# Fitting a nanobody to an acidic HEAT repeat surface

The binder covers a mostly helical stretch of a HEAT repeat domain-containing protein from Novipirellula, where acidic side chains lie among aromatic and aliphatic ones. Every structure and change in binding described here is computed from modelled interfaces, not measured.

Target: MDDARRFGELFTPELQQECALWTDREPITESEETSAFYFATGVLDELDLLQSDDNGNAVNSYIEALTKFGSYRLASERMHAAKLLADFGVNGSNTIEPLRTALDDEDHRVRVWAHFAIYKIDGGDQSQIESIRVYLNDADNEVRTEAATALGQIGPNAVCGIPELVDLIEDPHQDEFDVPIFMEALASIGADNSLARKALKRATQSDNEWIRNEASEILESMTDD

Starting nanobody: QVQLQESGGGLVQAGGSLRLSCAASGNTSSIKIMGWYRQAPGKEREFVASINRDGYARYADSVKGRFTISRDNAKNTVYLQMNSLKPEDTAVYYCAVTKRYIRYFSPTDAYWGQGTQVTVSS

The predicted pose of the binder on its target:
């Protein structure tokens, strides 16, 4: 299994214990521990509620903990921390500097999402887009799908990635499950781009029925105002 | 928000079968992929199966040929038929859904159910 990383690694009792330890402070309160645990297990709605007003100090403590990448043994945890920092992090040396160290992570998925987080936090720096684009050519197909997802979330500013995304969609050796990931990114980036639209039109003629169906749906959504 | 309600877990003897169900409610109109993960005591949560809107399914190697995932788009419900159950299939099974195409569900990219216990006795 070339992509044997397990999603559920964030839900273990050991991870819950590690969340308490990697804050390098007193164990957090039950509410803060619950939010850190649900962050680690993927309950985004709990975090959104905390940010809406009720526990500003608790949210700041979790954001600070997210920056301690060395405390996370699992690459999936480090990747998710970077993703959450992109959405909730506040620009400053306490967030940007840890993200810069994550750019040298052994796991290339962590690097992709660290670049994305810096882009989102630090004023939309175009050099981060160029750095993510390099990972569209990574040897690991999961790194390629994460890079495409990150570029798609950036949107039209990531136009430089369109040629690589087209190549990925049209690669005859491509994992067919991954093709819609690349098509969705391409559509998000290139709604008004002729190369992107032409590639999606070609995908509507794929020998694979569900790729044809997904390409047709994506193109239909792109033609509506 | 999407809410998930799992059902169908329980105790079964080795070699037996169970069928899990998970109904999604709330803002369900853009759900792309539905799936099942499981977490055994002392182990990490792991991928079991996922299915897209067109019925294209993926399975963990450990369950291929024994488990079948299906979905009913009209009911926003995903099912997991588990046959030839083994004691090592004992776990809490979690339903999950995403609004984006992703290879594996992440904590931040998916909505998760509360889980249903499956226990397979030897």
């Amino acid at each position: 299994m070339d992509d044997a990383r397990r999603f559920g690694e964030l839900f273990t009792p050991e991870l819950q214990q590690e969340c308490a330890l990697w804050t390098d402070r007193e164990p957090i309160t039950e509410s803060e521990e619950t939010s850190a645990f649900y962050f680690a297990t993927g309950v985004l709605d709990e975090l959104d509620l905390l940010q809406s007003d009720d526990n500003g100090n608790a949210v700041n403590s979790y954001i600070e903990a997210l920056t301690k990448f060395g405390s996370y043994r699992l690459a999936s945890e480090r990747m998710h921390a970077a993703k959450l920092l992109a959405d909730f992090g506040v620009n400053g040396s306490n967030t940007i500097e840890p993200l810069r160290t994550a750019l040298d992570d052994e796991d290339h998925r962590v690097r992709v999402w660290a670049h994305f987080a810096i882009y989102k936090i630090d004023g939309g720096d175009q050099s981060q887009i160029e750095s993510i684009r390099v990972y569209l050519n990574d040897a690991d197909n999961e790194v390629r799908t994460e890079a495409a997802t990150a570029l798609g979330q950036i949107g039209p500013n990531a136009v430089c990635g369109i040629p690589e995304l087209v190549d990925l969609i049209e690669d005859p050796h491509q994992d067919e499950f991954d093709v819609p990931i690349f098509m969705e990114a391409l559509a998000s980036i290139g709604a008004d781009n002729s190369l992107a639209r032409k590639a999606l039109k070609r995908a509507t003629q794929s020998d694979n029925e569900w790729i044809r169906n997904e390409a047709s749906e994506i193109l239909e959504s792109m033609t509506d105002d | 928000q999407v809410q998930l309600q799992e059902s169908g877990g329980g105790l079964v003897q080795a070699g037996g079968s169970l069928r899990l169900s998970c109904a999604a409610s709330g803002n369900t109109s853009s759900i792309k992929i539905m799936g099942w993960y499981r977490q055994a005591p002392g182990k990490e949560r792991e991928f079991v199966a996922s299915i897209n809107r067109d019925g294209y399914a993926r399975y963990a190697d450990s369950v291929k040929g024994r488990f079948t995932i299906s979905r009913d788009n009209a009911k926003n419900t995903v099912y997991l038929q588990m046959n030839s159950l083994k004691p090592e299939d004992t776990a809490v099974y979690y339903c999950a859904v995403t609004k984006r195409y992703i290879r594996y569900f992440s904590p931040t990219d998916a909505y998760w159910g509360q889980g249903t216990q499956v226990t397979v006795s030897s």

Numbering is sequential along each chain rather than by an antibody scheme, and residues belong to the binder unless marked as the target's. Each round mutates the baseline, the best design so far.

## CDR2 and the far end of CDR3

Round 1: In CDR2, Y56 lies against target F177 and W210, while in CDR3, P107 touches target H80 and T108 target L84. What do Y56->W, P107->K and T108->N do?

Result: Predicted binding is reduced, and the start remains the baseline. No reliable pose emerges, so contacts cannot explain the loss.

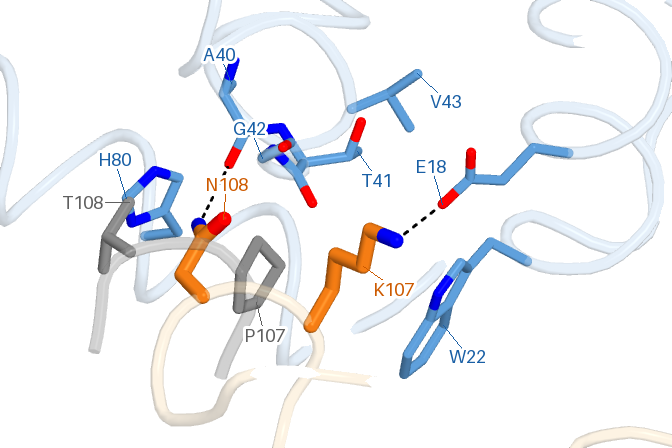
P107->K and T108->N with target W22, T41 and H80; old side chains are gray, new ones orange and target residues blue. Throughout, dashed lines are the polar contacts of just the one model drawn; the discussion ignores those that don't recur across predictions.

Round 2: What if Y56->F removes only the hydroxyl from the ring against target F177 and W210?

Result: Predicted binding is essentially unchanged, and Y56 stays. The pose shifts but F56 keeps both contacts, suggesting the hydroxyl adds little.

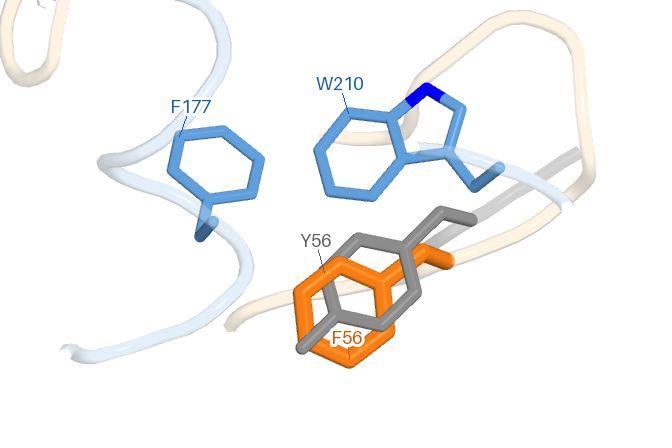
Y56->F with target F177 and W210.

Round 3: CDR2's R58 rests on target F177 and T108 on target L84, while F105 has no steady partner. How do R58->F, F105->M and T108->V fare?

Result: Predicted affinity falls sharply, so all are dropped. The binder cannot be placed with confidence, and no single mutation can be blamed.

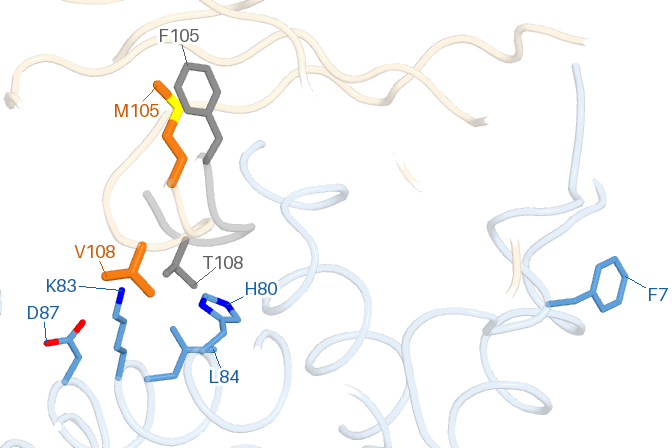
T108->V and F105->M with target H80, K83 and L84.

## The loops around target I181 and W210

Round 4: CDR3's Y101 touches target P180, I181, E184 and E214, hydrogen-bonding to the last and, through its backbone, to target E184. What follows from Y101->N?

Result: Predicted binding is improved, and N101 joins the baseline. It keeps those hydrogen bonds and adds another to target E184, which also gains a salt bridge from K32 as the pose shifts. A compact amide probably suits this acidic spot better than a bulky ring.

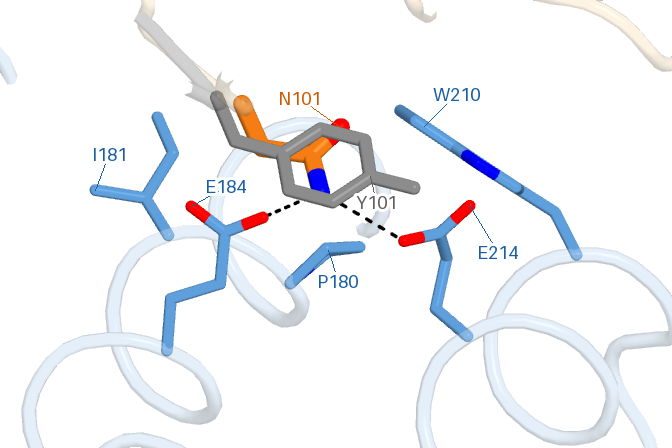
Y101->N with target P180, I181, E184 and E214.

Round 5: CDR1's I33 contacts target F177, I102 grazes target F177 and I181, and Y104 meets target E142. What about I33->Y, I102->G and Y104->F?

Result: A large drop in predicted affinity rules them out, and the pose is uncertain. Crowding by tyrosine or a CDR3 loosened by glycine could contribute.

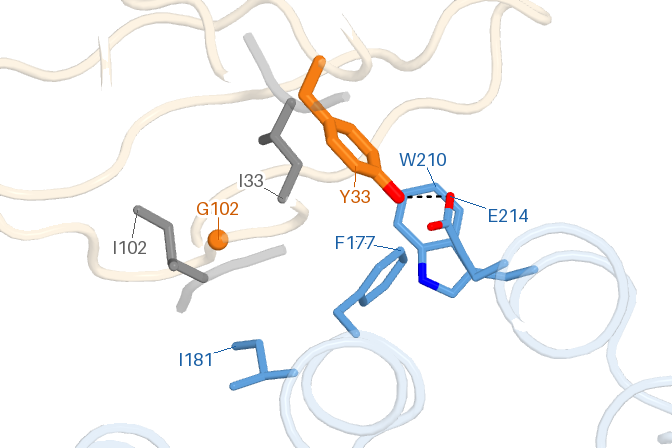
I33->Y and I102->G with target F177, I181 and W210.

Round 6: CDR2's D54 touches target W210, hydrogen-bonds to target N213 and sits near the like charge of target E209. Does D54->L matter?

Result: Predicted binding is about the same, so the baseline stands. Leucine lies against all three, and K32 gains a salt bridge to target E217. Relief from repulsion may offset the lost hydrogen bond.

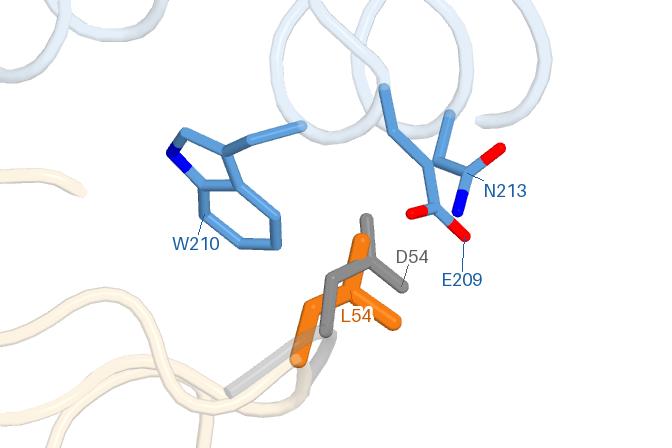
D54->L with target E209, W210 and N213.

Round 7: Y56 now rests on target W210, I102 brushes target F177 and I181, and CDR3's Y111 makes no lasting contact. What comes of Y56->S, I102->R and Y111->L?

Result: Predicted binding is greatly reduced, and none is kept. Without a dependable pose, lost packing or a charge beside hydrophobic residues is only a possible cause.

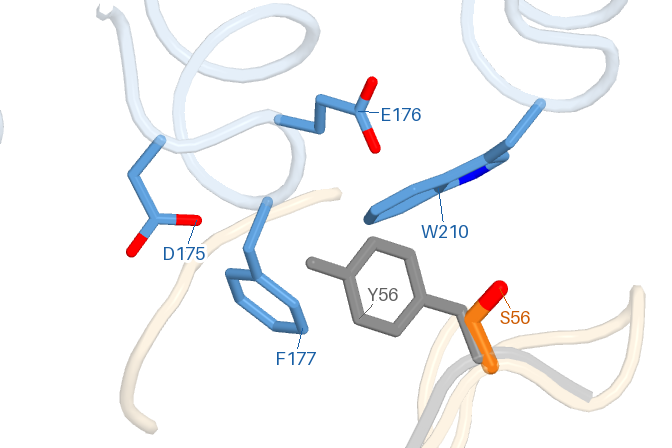
Y56->S, laid onto the earlier pose, with target E176, F177 and W210.

## The patch at target H80 and K83

Round 8: T108 sits against target H80 in this baseline. What does T108->E change?

Result: Predicted affinity holds roughly level, and T108 stays. The glutamate forms a salt bridge with target K83, perhaps only repaying the cost of taking both charges partly out of water.

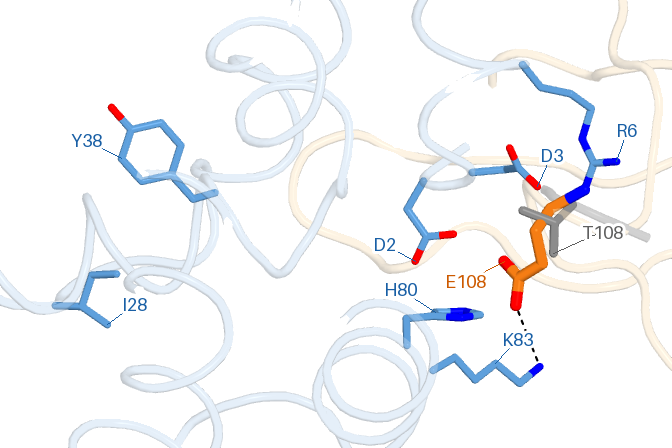
T108->E with target Y38, H80 and K83.

Round 9: Y56 touches target W210, N101 hydrogen-bonds to target E184 and E214, and P107 meets target H80. How do Y56->N, N101->D and P107->K perform?

Result: Predicted affinity falls steeply, and the set is discarded. No trustworthy pose results. Aspartate may be repelled by the target glutamates, though its effect is not isolated.

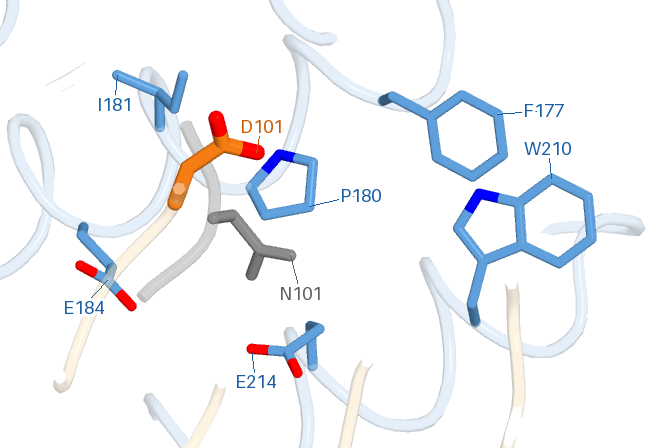
N101->D with target P180, I181, E184 and E214.

## Target F177 and the surrounding rim

Round 10: D54 lies by target E209, W210 and N213, Y56 touches target W210, and I102 skims target F177 and I181. What happens with D54->L, Y56->R and I102->L?

Result: Predicted affinity rises, and all three carry forward. L54 contacts target E209 and W210, R56 salt-bridges target E176 and rests on target F177, and L102 grazes target I181. In the shifted pose, K32 pairs with target E217 and I33 leaves target F177. Since D54->L alone is neutral, R56's charge pairing plausibly helps, but the gain belongs to the combination.

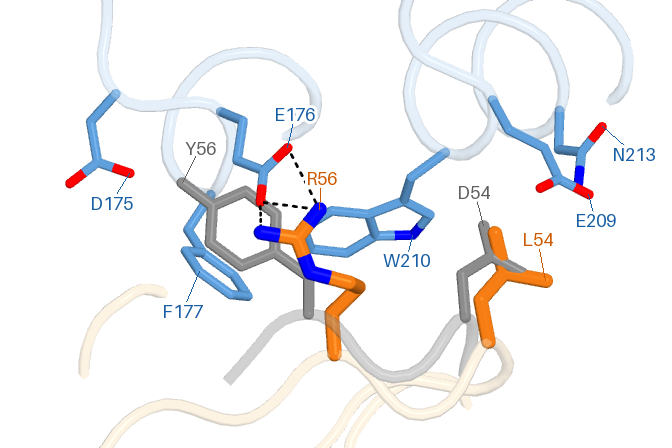
D54->L and Y56->R with target E176, F177, E209 and W210.

Round 11: CDR2's N52 lies against target W210. What is the effect of N52->Y?

Result: Predicted binding is reduced, so N52 stays. Tyrosine reaches target F177 as well, but the pose moves and, despite some new packing nearby, target E214 loses R53's salt bridge and N101's hydrogen bond. In this setting, the losses may outweigh the gains.

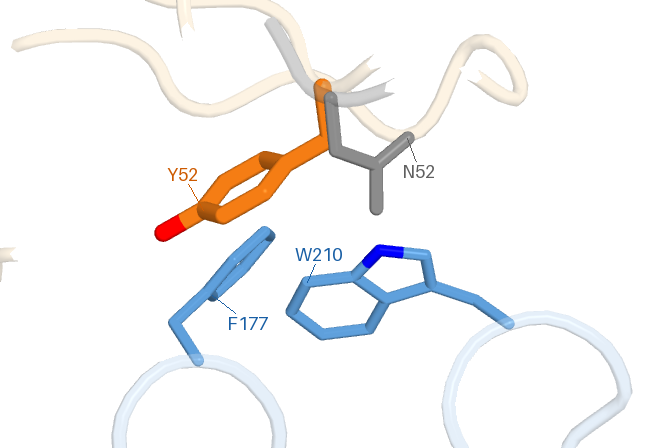
N52->Y with target F177 and W210.

Round 12: I33 now lacks a steady contact, N52 touches target W210, and T108 only brushes target H80. How do I33->M, N52->Y and T108->E work together?

Result: Predicted binding is improved, making this the baseline. M33 meets target F177, while Y52 hydrogen-bonds to that residue's backbone and nestles among target F177, P180 and W210. E108 salt-bridges target K83 and L54 gains packing, although K32 and R53 lose salt bridges. Neither Y52 nor E108 helps alone on earlier baselines, so the mutations may cooperate, perhaps with flexible methionine helping to seat the ring.

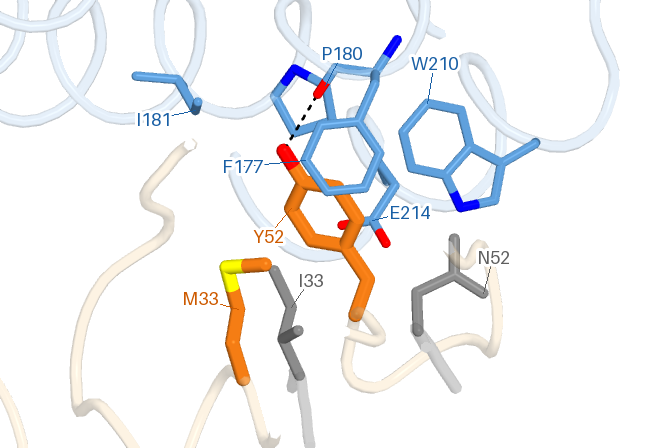
N52->Y and I33->M with target F177, P180 and W210.

Round 13: R58 still rests on target F177. What does R58->V do?

Result: Predicted affinity falls a long way, and R58 is retained. The pose is unresolved, but valine is probably too short to replace arginine against the ring.

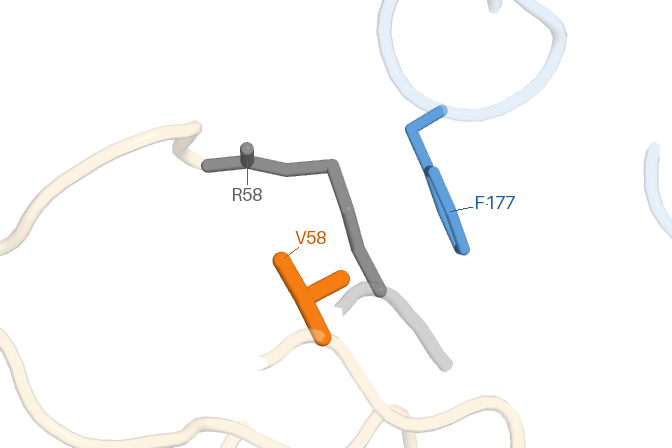
R58->V with target F177.

Round 14: CDR2's S50 grazes target F177. In CDR3, R100 contacts target Q153, and R103 touches target E142 and salt-bridges target D175 and D178. What about S50->N, R100->K and R103->Q?

Result: The baseline stands, as predicted binding is much reduced. No convincing pose appears, though removing R103's charge from an acidic cluster is a plausible cause.

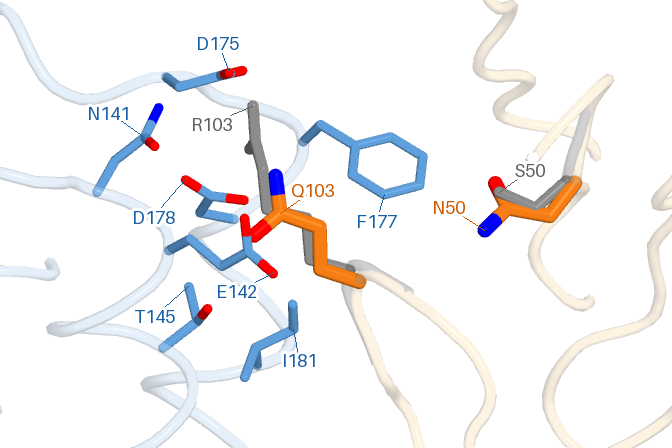
R103->Q and S50->N, laid onto the earlier pose, with target E142, D175, F177 and D178.

Round 15: R56 salt-bridges target E176 and touches target W210. How does R56->L compare?

Result: Predicted binding is practically unchanged, and R56 stays. Leucine contacts target E176, F177 and W210, while Y52 slips off the last. Packing apparently can stand in for the salt bridge.

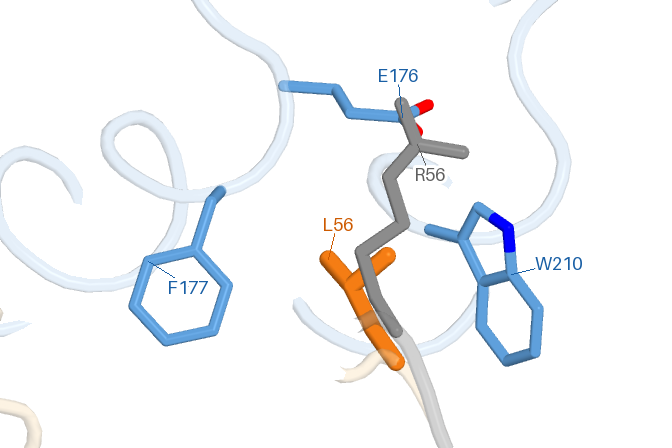
R56->L with target E176, F177 and W210.

Round 16: Y52 sits among target F177, P180 and W210, L54 along target N213, E214 and E217, and R100 on target Q153. What follows from Y52->N, L54->S and R100->L?

Result: Predicted affinity falls heavily, and none carries forward. N52 holds only target W210, S54 merely grazes it, and L100 has no steady partner. The thinner interface likely outweighs a hydrogen bond that N101 regains with target E184.

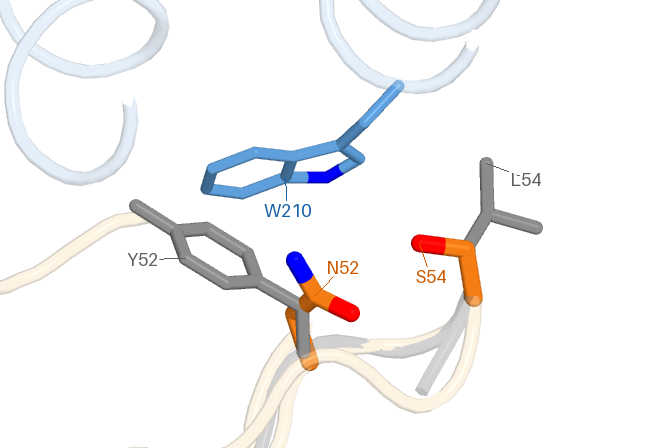
Y52->N and L54->S with target W210, the old binder laid onto the new pose.

Round 17: Y52 hydrogen-bonds to the backbone of target F177, R100 touches target Q153, and Y104 meets target E142. What do Y52->M, R100->Q and Y104->R bring?

Result: Predicted binding is strongly reduced, and the baseline holds. M52 touches target F177 and P180 without the hydrogen bond, and Q100 makes only glancing contacts. R104 salt-bridges target E142 but nears the like charge of target R109, while E108 loses its bridge to target K83. Any of these drawbacks could contribute.

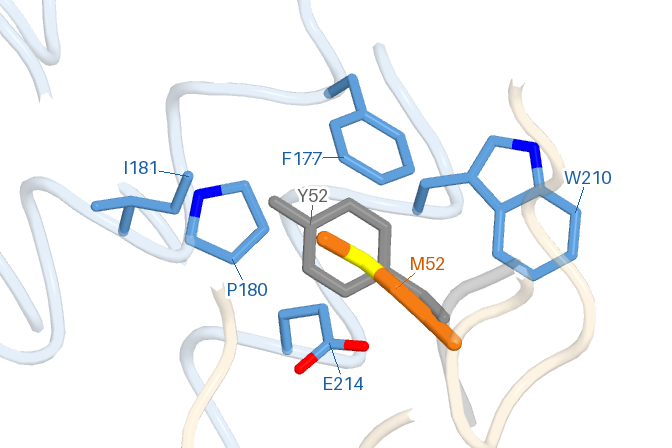
Y52->M with target F177, P180 and W210.

## The whole interface

The best design comes from round 12 and carries I33->M, N52->Y, D54->L, Y56->R, Y101->N, I102->L and T108->E. Its predicted binding is far better than the start's, and its interface is modelled with confidence.

Final nanobody: QVQLQESGGGLVQAGGSLRLSCAASGNTSSIKMMGWYRQAPGKEREFVASIYRLGRARYADSVKGRFTISRDNAKNTVYLQMNSLKPEDTAVYYCAVTKRNLRYFSPEDAYWGQGTQVTVSS

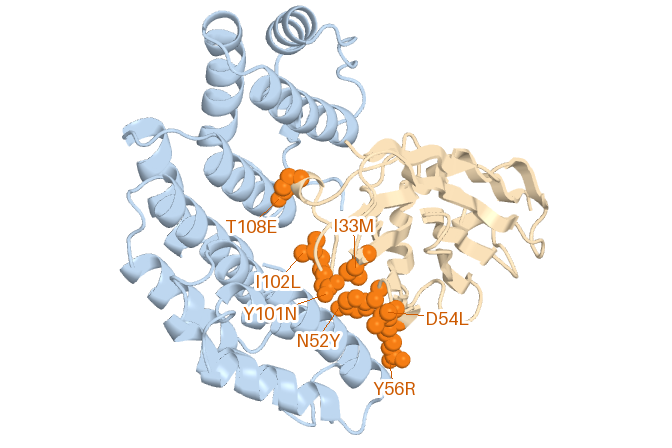
The final complex, with the target pale blue, the binder pale orange and side chains that differ from the start as orange spheres.

The predictions favor surrounding target F177 and W210 with long or aromatic side chains: arginine at 58, and tyrosine at 52 when accompanied by M33 and E108. Position 56 is more tolerant, with phenylalanine matching tyrosine and leucine matching arginine. Leucines at 54 and 102 feature in a gain only as part of a combination.

Against the target's acidic residues, the predictions favor asparagine at 101, in a design that keeps positive charges at K32, R53, R100 and R103. Target K83 takes acidic partners, E108 and D109, though an added salt bridge is not enough by itself.

The clearest changes to avoid are valine at 58 and tyrosine at 52 on its own. Aspartate at 101, lysine at 107 and replacements for R100 or R103 also look unfavorable in the predictions, but are tested only alongside other mutations.